# Designing a minibinder for an ImmA/IrrE family metallo-endopeptidase

The target is an ImmA/IrrE family metallo-endopeptidase from Actinomyces.

Target sequence: MPRPTLDALLSHCEAQGVAVTWAPLPAGWEGAWHRRRRTIYLDPCLADWQAVPVLLHEMTHAHLDHDGHQGPAVERRIDEAVARTLLDHHQVARAEAAVGHHLGALAAELDVPVWVIEAWHRTLRAGRHMEGLRQVPPPA

Starting binder sequence: MEREHGSITASDAVRDLAEGEITVNDLVILLKVMNDPTPEELEELFAKHGVDEETRREVMELLAR

Structure prediction before any mutation:
């Protein structure tokens, strides 16, 4: 299954009544979900490939109808869900074979931010990577 | 680096300021982005989270810009 494009995600948000707006955020913030306004805010400096994982993260808050801070464990689990949406076991294995295990090299090879790779690795350590792979077919 | 600021409210942002987790400028940015709360609600949040009067004045001054 190919990765969702930014345009596809924006269309999904519109269909769900979720506004997406580009606006300056505090330094180090890339996105935010505000339940009362039903609006996702994205840092306007993000390139599209960076915006896709961030938007998926905020869309998860919106889907779960979160209202305010959720704590580190919930945030990590959302990042893991984003990683499982964007990556699969075969894609990652091929990237590791091609460029090794350094996070920066993997992020460049897989075209995702480093935090997505970190979240993927957490799923492996916890055994949660199989939640999206229970019926994964063998390589062709 | 952990990313903690996905889901936000004005109350959480004011608490974060009071606890030193964000700056006054960070709060002002967030309040402008959310376009929430009303000035009356903001004063209640300042009181609830123990924000001192000097800091409250600084926030209000920056919001007025």
């Amino acid at each position: 299954m190919p990765r969702p494009t930014l345009d596809a995600l924006l269309s999904h948000c519109e269909a769900q009544g979720v506004a997406v707006t580009w606006a300056p955020l505090p330094a180090g913030w890339e996105g935010a979900w505000h339940r009362r306004r039903r609006t996702i805010y994205l840092d306007p400096c993000l390139a599209d490939w960076q915006a896709v994982p961030v938007l998926l993260h905020e869309m998860t808050h919106a889907h779960l109808d979160h209202d305010g801070h959720q704590g580190p464990a919930v945030e990590r689990r959302i990042d893991e869900a984003v990683a499982r949406t964007l990556l699969d076991h075969h894609q990652v294995a091929r990237a590791e074979a091609a460029v090794g295990h350094h996070l920066g090299a993997l992020a460049a090879e897989l075209d995702v931010p480093v935090w997505v790779i970190e979240a993927w690795h957490r799923t492996l350590r916890a055994g949660r990577h199989m939640e999206g792979l229970r019926q994964v077919p063998p390589p062709a | 680096m952990e990313r903690e600021h996905g889901s936000i409210t004005a109350s959480d942002a004011v608490r974060d300021l009071a606890e030193g987790e964000i700056t006054v400028n960070d709060l002002v940015i967030l309040l402008k982005v959310m376009n929430d709360p009303t000035p009356e609600e903001l004063e209640e949040l300042f009181a609830k989270h123990g924000v001192d009067e000097e800091t409250r004045r600084e926030v209000m001054e920056l919001l007025a810009r």

Every structure and binding outcome here comes from computational prediction, and none has been measured.

## Candidate 1

Is changing the binder's aspartate 16 to methionine predicted to outperform the starting design?

Prediction: Yes, it does better and becomes the working design. In the first helix, Asp16 hydrogen-bonds to target His69, whereas Met16 rests against target Trp29. A flexible, nonpolar side chain probably gains more from covering that ring than it loses with the hydrogen bond.

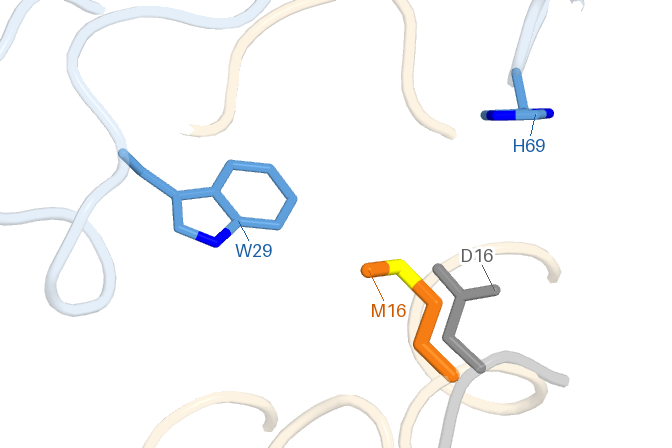
Aspartate 16 to methionine, with the old side chain gray, the new one orange, and target Trp29 and His69 blue. Each close-up shows one of several predicted models, with close polar atoms joined by dashes; the discussion ignores those that don't recur across predictions.

## Candidate 2

Will arginine 3 to glutamate strengthen the binder's predicted hold on the target?

Prediction: No, it weakens greatly, so Arg3 stays. This loop residue lies against target Glu30 and Trp115, while glutamate only grazes target Gly28 and Trp29. Neighboring backbone hydrogen bonds also disappear. Repulsion from target Glu30 is a plausible cause.

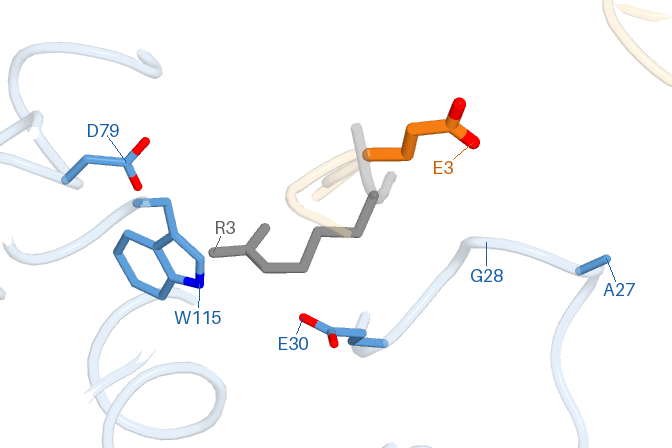
Arginine 3 to glutamate, with target Gly28, Glu30, Asp79 and Trp115.

## Candidate 3

Should we expect isoleucine 29 to methionine, with glutamate 41 to lysine, to boost binding?

Prediction: No, expect a steep decline, and neither is kept. In the second helix, Met29 retains contact with target Leu25 and Pro26 and adds Pro24. In the third, Lys41 gives up a salt bridge to target Arg36. This pair alone cannot separate the effects.

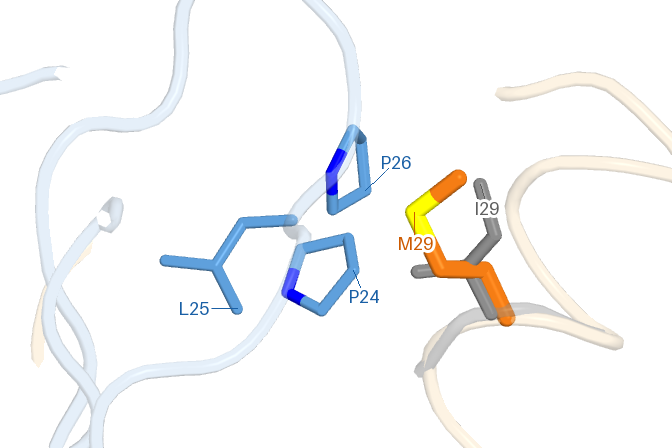
Isoleucine 29 to methionine, with target Pro24, Leu25 and Pro26.

## Candidate 4

Is glutamate 4 to alanine, with leucine 30 to tyrosine, predicted to outperform the working design?

Prediction: No, it falls far short and is dropped. Glu4, in the binder's strand, pairs its backbone with target Gly28 and Glu30, and helical Leu30 touches target Pro26 and Trp29. The candidate cannot be placed reliably, so its contacts offer no explanation.

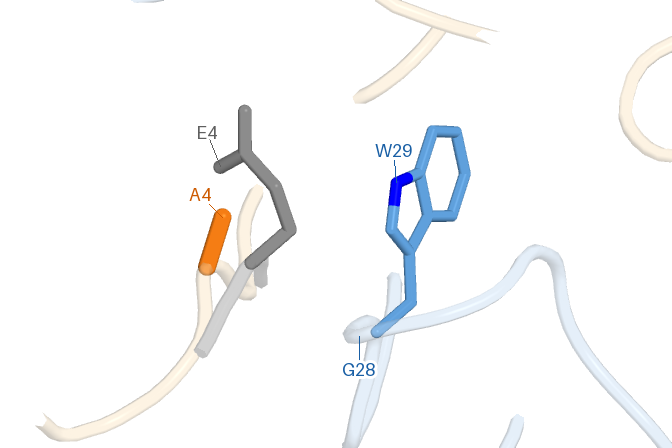
Glutamate 4 to alanine, with target Gly28 and Trp29.

## Candidate 5

Will threonine 9 to histidine let the modelled binder engage more strongly?

Prediction: No, much less strongly, so Thr9 remains. This loop threonine sits against target Asp67, while histidine only brushes Asp67 and Gly68. The larger ring may fit poorly just past the binder's strand.

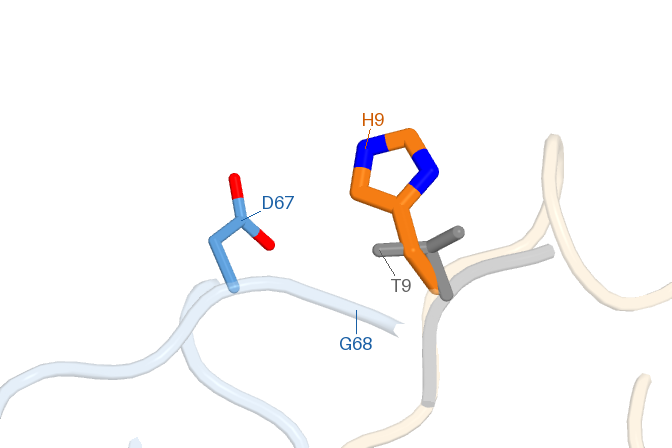
Threonine 9 to histidine, with target Asp67 and Gly68.

## Candidate 6

Should we expect a binding boost from glutamate 4 to arginine plus aspartate 36 to asparagine?

Prediction: No, expect a large drop, and both are discarded. Arg4 preserves the backbone pairing. In the loop after the second helix, neutral Asn36 loses aspartate's salt bridge to target Arg36 and hydrogen bond to target His34. That loss may matter, but neither change is tested alone.

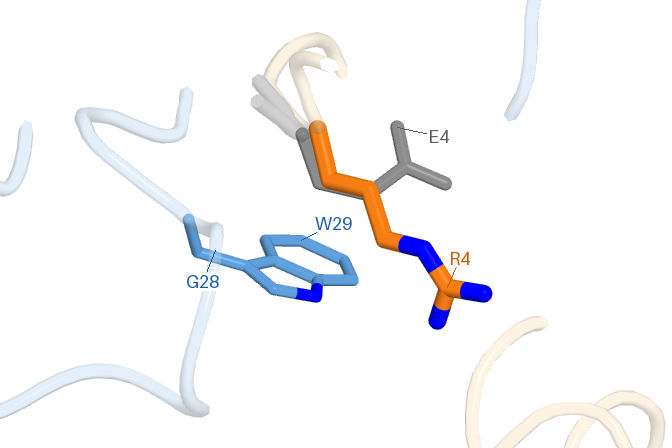
Glutamate 4 to arginine, with target Gly28 and Trp29.

## Candidate 7

Is glutamate 41 to lysine, on its own, predicted to outperform the working design?

Prediction: No, it underperforms badly, so Glu41 stays. The salt bridge to target Arg36 vanishes, as does backbone pairing at the binder's Glu4. Putting a positive charge near arginine is the likely problem, and this change could account for the result of candidate 3.

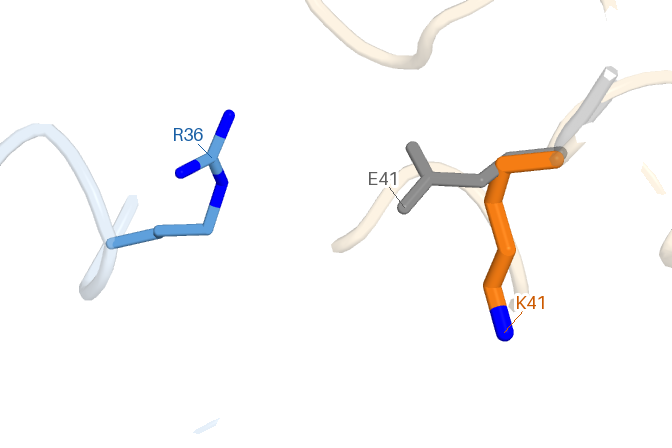
Glutamate 41 to lysine, with target Arg36.

## Candidate 8

Will valine 33 to serine strengthen predicted engagement?

Prediction: No, it is far weaker, and valine is retained. From the second helix, Val33 nestles against target Ala23, Leu25 and Tyr41. Serine trades these for a hydrogen bond to the backbone of target Pro24, apparently poor compensation for uncovering a nonpolar patch.

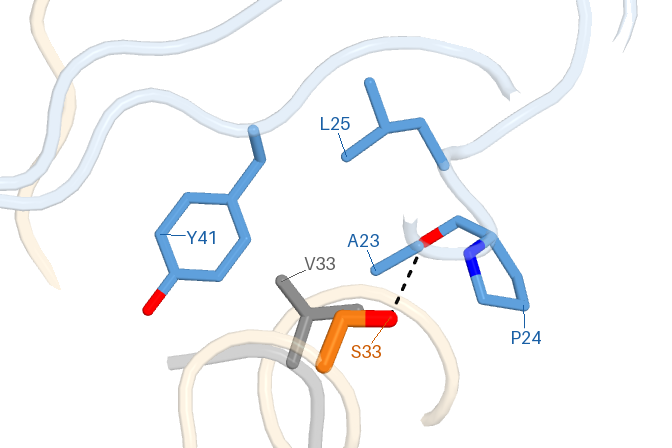
Valine 33 to serine, with target Ala23, Pro24, Leu25 and Tyr41.

## Candidate 9

Should we expect glutamate 4 to lysine, with methionine 34 to tyrosine, to improve binding?

Prediction: No, expect a sharp decline, and neither carries forward. Lys4 still touches target Trp29 but loses its backbone pairing. At the end of the second helix, Tyr34 keeps methionine's contacts and adds target Tyr41, while the binder's Val33 loses its hydrogen bond to that residue. Either change could be responsible.

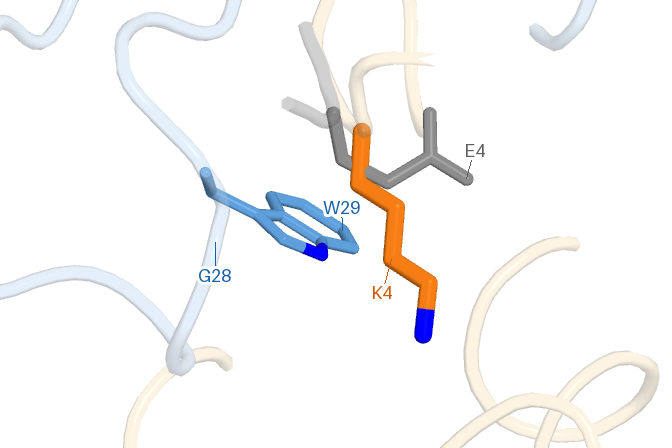
Glutamate 4 to lysine, with target Gly28 and Trp29.

## Candidate 10

Is arginine 3 to aspartate, with aspartate 12 to glutamate, predicted to beat the working design?

Prediction: No, it fares far worse and is set aside. Asp12, in the first helix, normally meets target Gly68 and hydrogen-bonds to the backbone of His69. No dependable arrangement emerges for this candidate. An acid at position 3 recalls candidate 2, though Glu12 may also contribute.

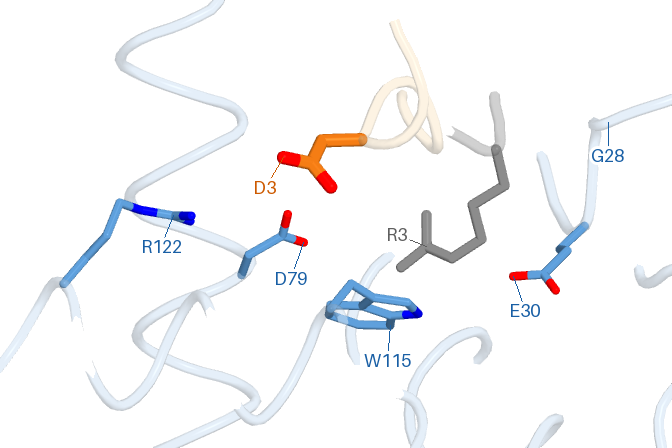
Arginine 3 to aspartate, overlaid on the earlier pose, with target Glu30, Asp79 and Trp115.

## Candidate 11

Will aspartate 12 to glutamate, with methionine 34 to leucine, tighten predicted binding?

Prediction: No, it loosens greatly, so both are dropped. Met34 ordinarily lies against target His34, and Asp12 against target His69. Both changes are chemically conservative, yet the binder's placement becomes too uncertain to show what is lost.

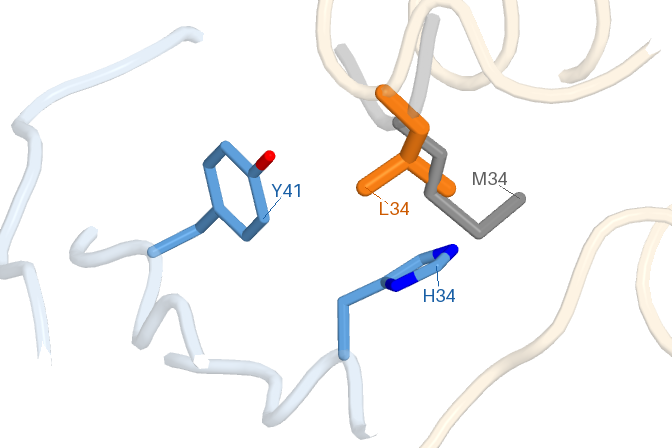
Methionine 34 to leucine, with target His34 and Tyr41.

## Candidate 12

Should we expect histidine 5 to arginine, with isoleucine 8 to valine, to boost binding?

Prediction: Yes, a boost is likely, and both strand changes join the working design. His5 contacts target Gly31 and His57. Arg5 forms salt bridges with target Glu30 and Asp79 and lies along Val54, His57 and Trp115. Val8 keeps isoleucine's contacts with target Trp29 and Trp33, adding a backbone hydrogen bond to His34. Charge pairing is an attractive explanation, but the gain belongs to the changes together.

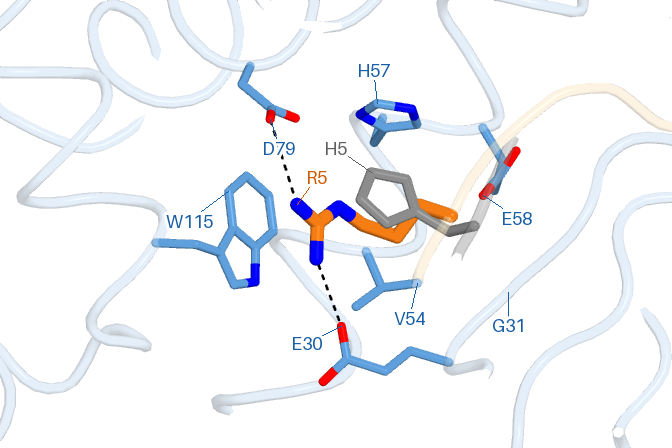
Histidine 5 to arginine, with target Glu30, Val54, His57, Asp79 and Trp115.

## Candidate 13

Is arginine 3 to tyrosine, with serine 7 to arginine, predicted to outperform the working design?

Prediction: No, it trails by a wide margin and is discarded. In the working design, Arg3 now touches target Trp29, and the strand's Ser7 fits against target His61 and Gly68. Arginine might crowd the serine's site, but without a trustworthy placement the cause remains open.

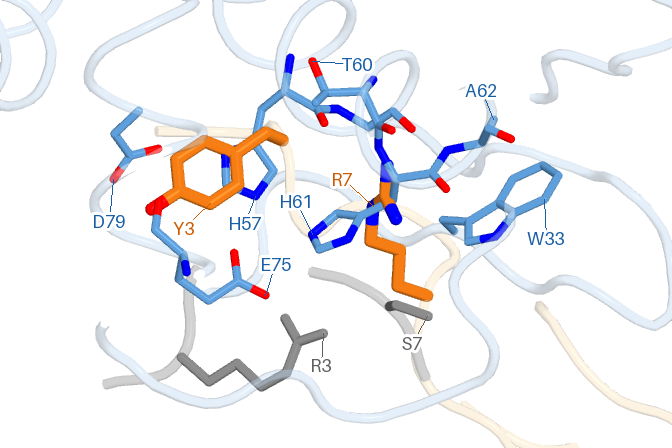
Serine 7 to arginine and arginine 3 to tyrosine, overlaid on the earlier pose, with target Trp33, His57, Glu58 and His61.

## Candidate 14

Will aspartate 26 to isoleucine let the modelled binder engage more strongly?

Prediction: No, far less strongly, so Asp26 stays. It rests against target Pro26 from the second helix. Isoleucine might seem a natural partner for proline, yet the candidate finds no convincing position on the target. The original contact does not explain so large an effect.

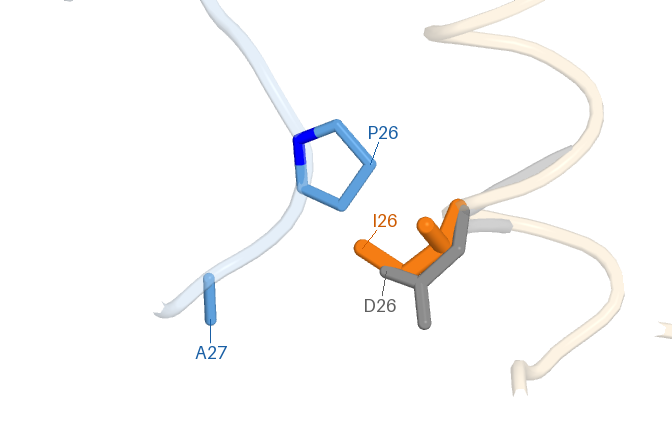
Aspartate 26 to isoleucine, overlaid on the earlier pose, with target Pro26 and Ala27.

## Candidate 15

Should we expect asparagine 35 to glycine to improve binding?

Prediction: No, expect a decline, and Asn35 is kept. Either loop residue hydrogen-bonds through its backbone to target Arg37, so the contacts do not explain the difference. Glycine may make the loop too flexible.

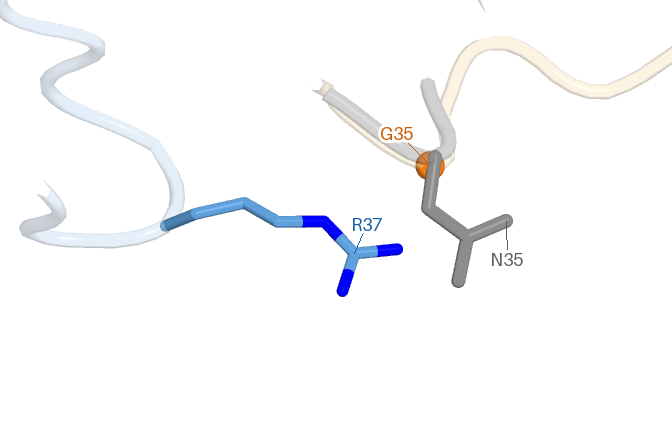
Asparagine 35 to glycine, with target Arg37.

## Candidate 16

Is glycine 6 to histidine predicted to outperform the working design?

Prediction: Yes, it does better and is carried forward. His6 keeps the strand's backbone hydrogen bonds to target Trp33 and Glu58 and adds pairing with Gly31. It also lies against target Trp29 and Ala32 and hydrogen-bonds to Trp29. The side chain probably fills unused space and steadies the strand.

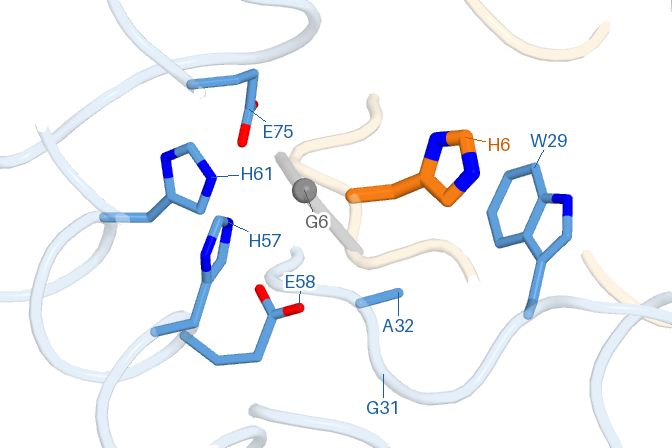
Glycine 6 to histidine, with target Trp29, Gly31, Ala32 and Glu58.

## Candidate 17

Will methionine 16 to alanine strengthen predicted engagement?

Prediction: No, it is much weaker, so Met16 remains. Alanine loses the contact with target Trp29 and finds no steady replacement. Together with candidate 1, this suggests that the position needs reach as well as nonpolar character.

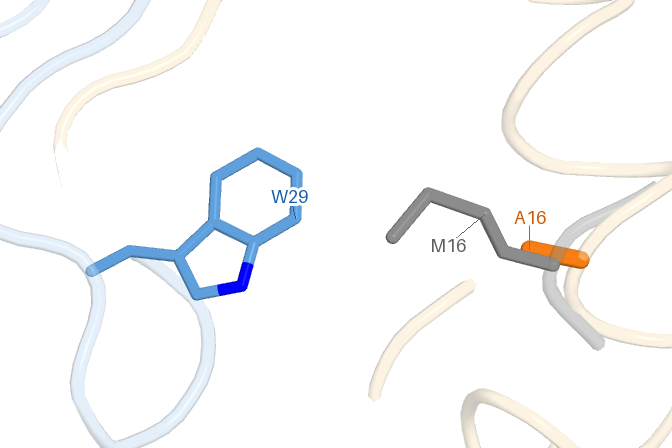
Methionine 16 to alanine, with target Trp29.

## Candidate 18

Should we expect glutamate 2 to isoleucine to boost binding?

Prediction: No, expect about the same, and the working design stands. Both residues only skim target Gly28 from the binder's opening loop, which probably leaves their chemistry with little influence.

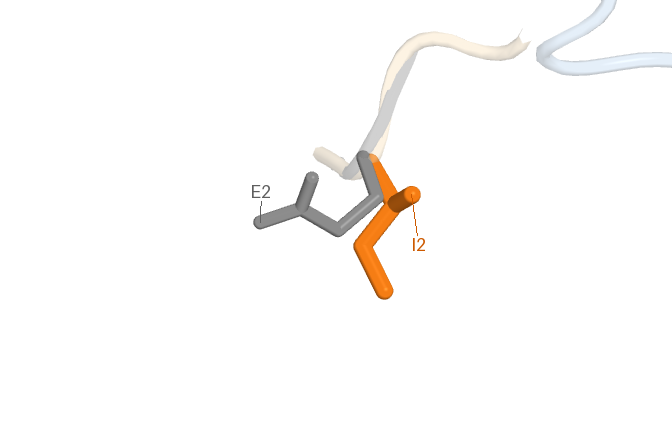
Glutamate 2 to isoleucine, with no target residue near enough to draw.

## What this target wants from a binder

Best design overall: MERERHSVTASDAVRMLAEGEITVNDLVILLKVMNDPTPEELEELFAKHGVDEETRREVMELLAR

It is predicted to bind far better than the start, with a confidently modelled interface. It carries histidine 5 to arginine, glycine 6 to histidine, isoleucine 8 to valine and aspartate 16 to methionine.

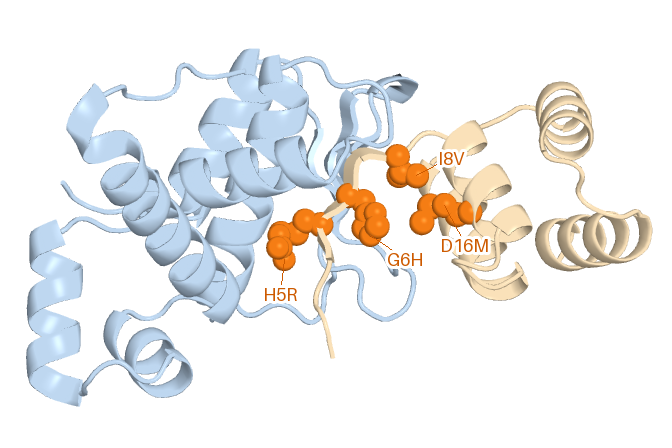
The final complex, with the target pale blue, the binder pale orange and the changed side chains as orange spheres.

The predictions favor a binder strand at positions 4 to 8 that pairs with the target's backbone between Gly28 and Trp33. Arginines at positions 3 and 5 suit the target's acidic Glu30, Asp43 and Asp79, although Arg5 is tested only alongside Val8. Around target Trp29, they favor histidine at position 6 and a long nonpolar side chain at 16.

Farther along, they favor keeping nonpolar Val33 against target Ala23 and Tyr41, and an acid at position 41, possibly also 36, facing target Arg36. They argue against an acid at binder position 3, histidine at 9, alanine at 16, isoleucine at 26, serine at 33, glycine at 35 and lysine at 41.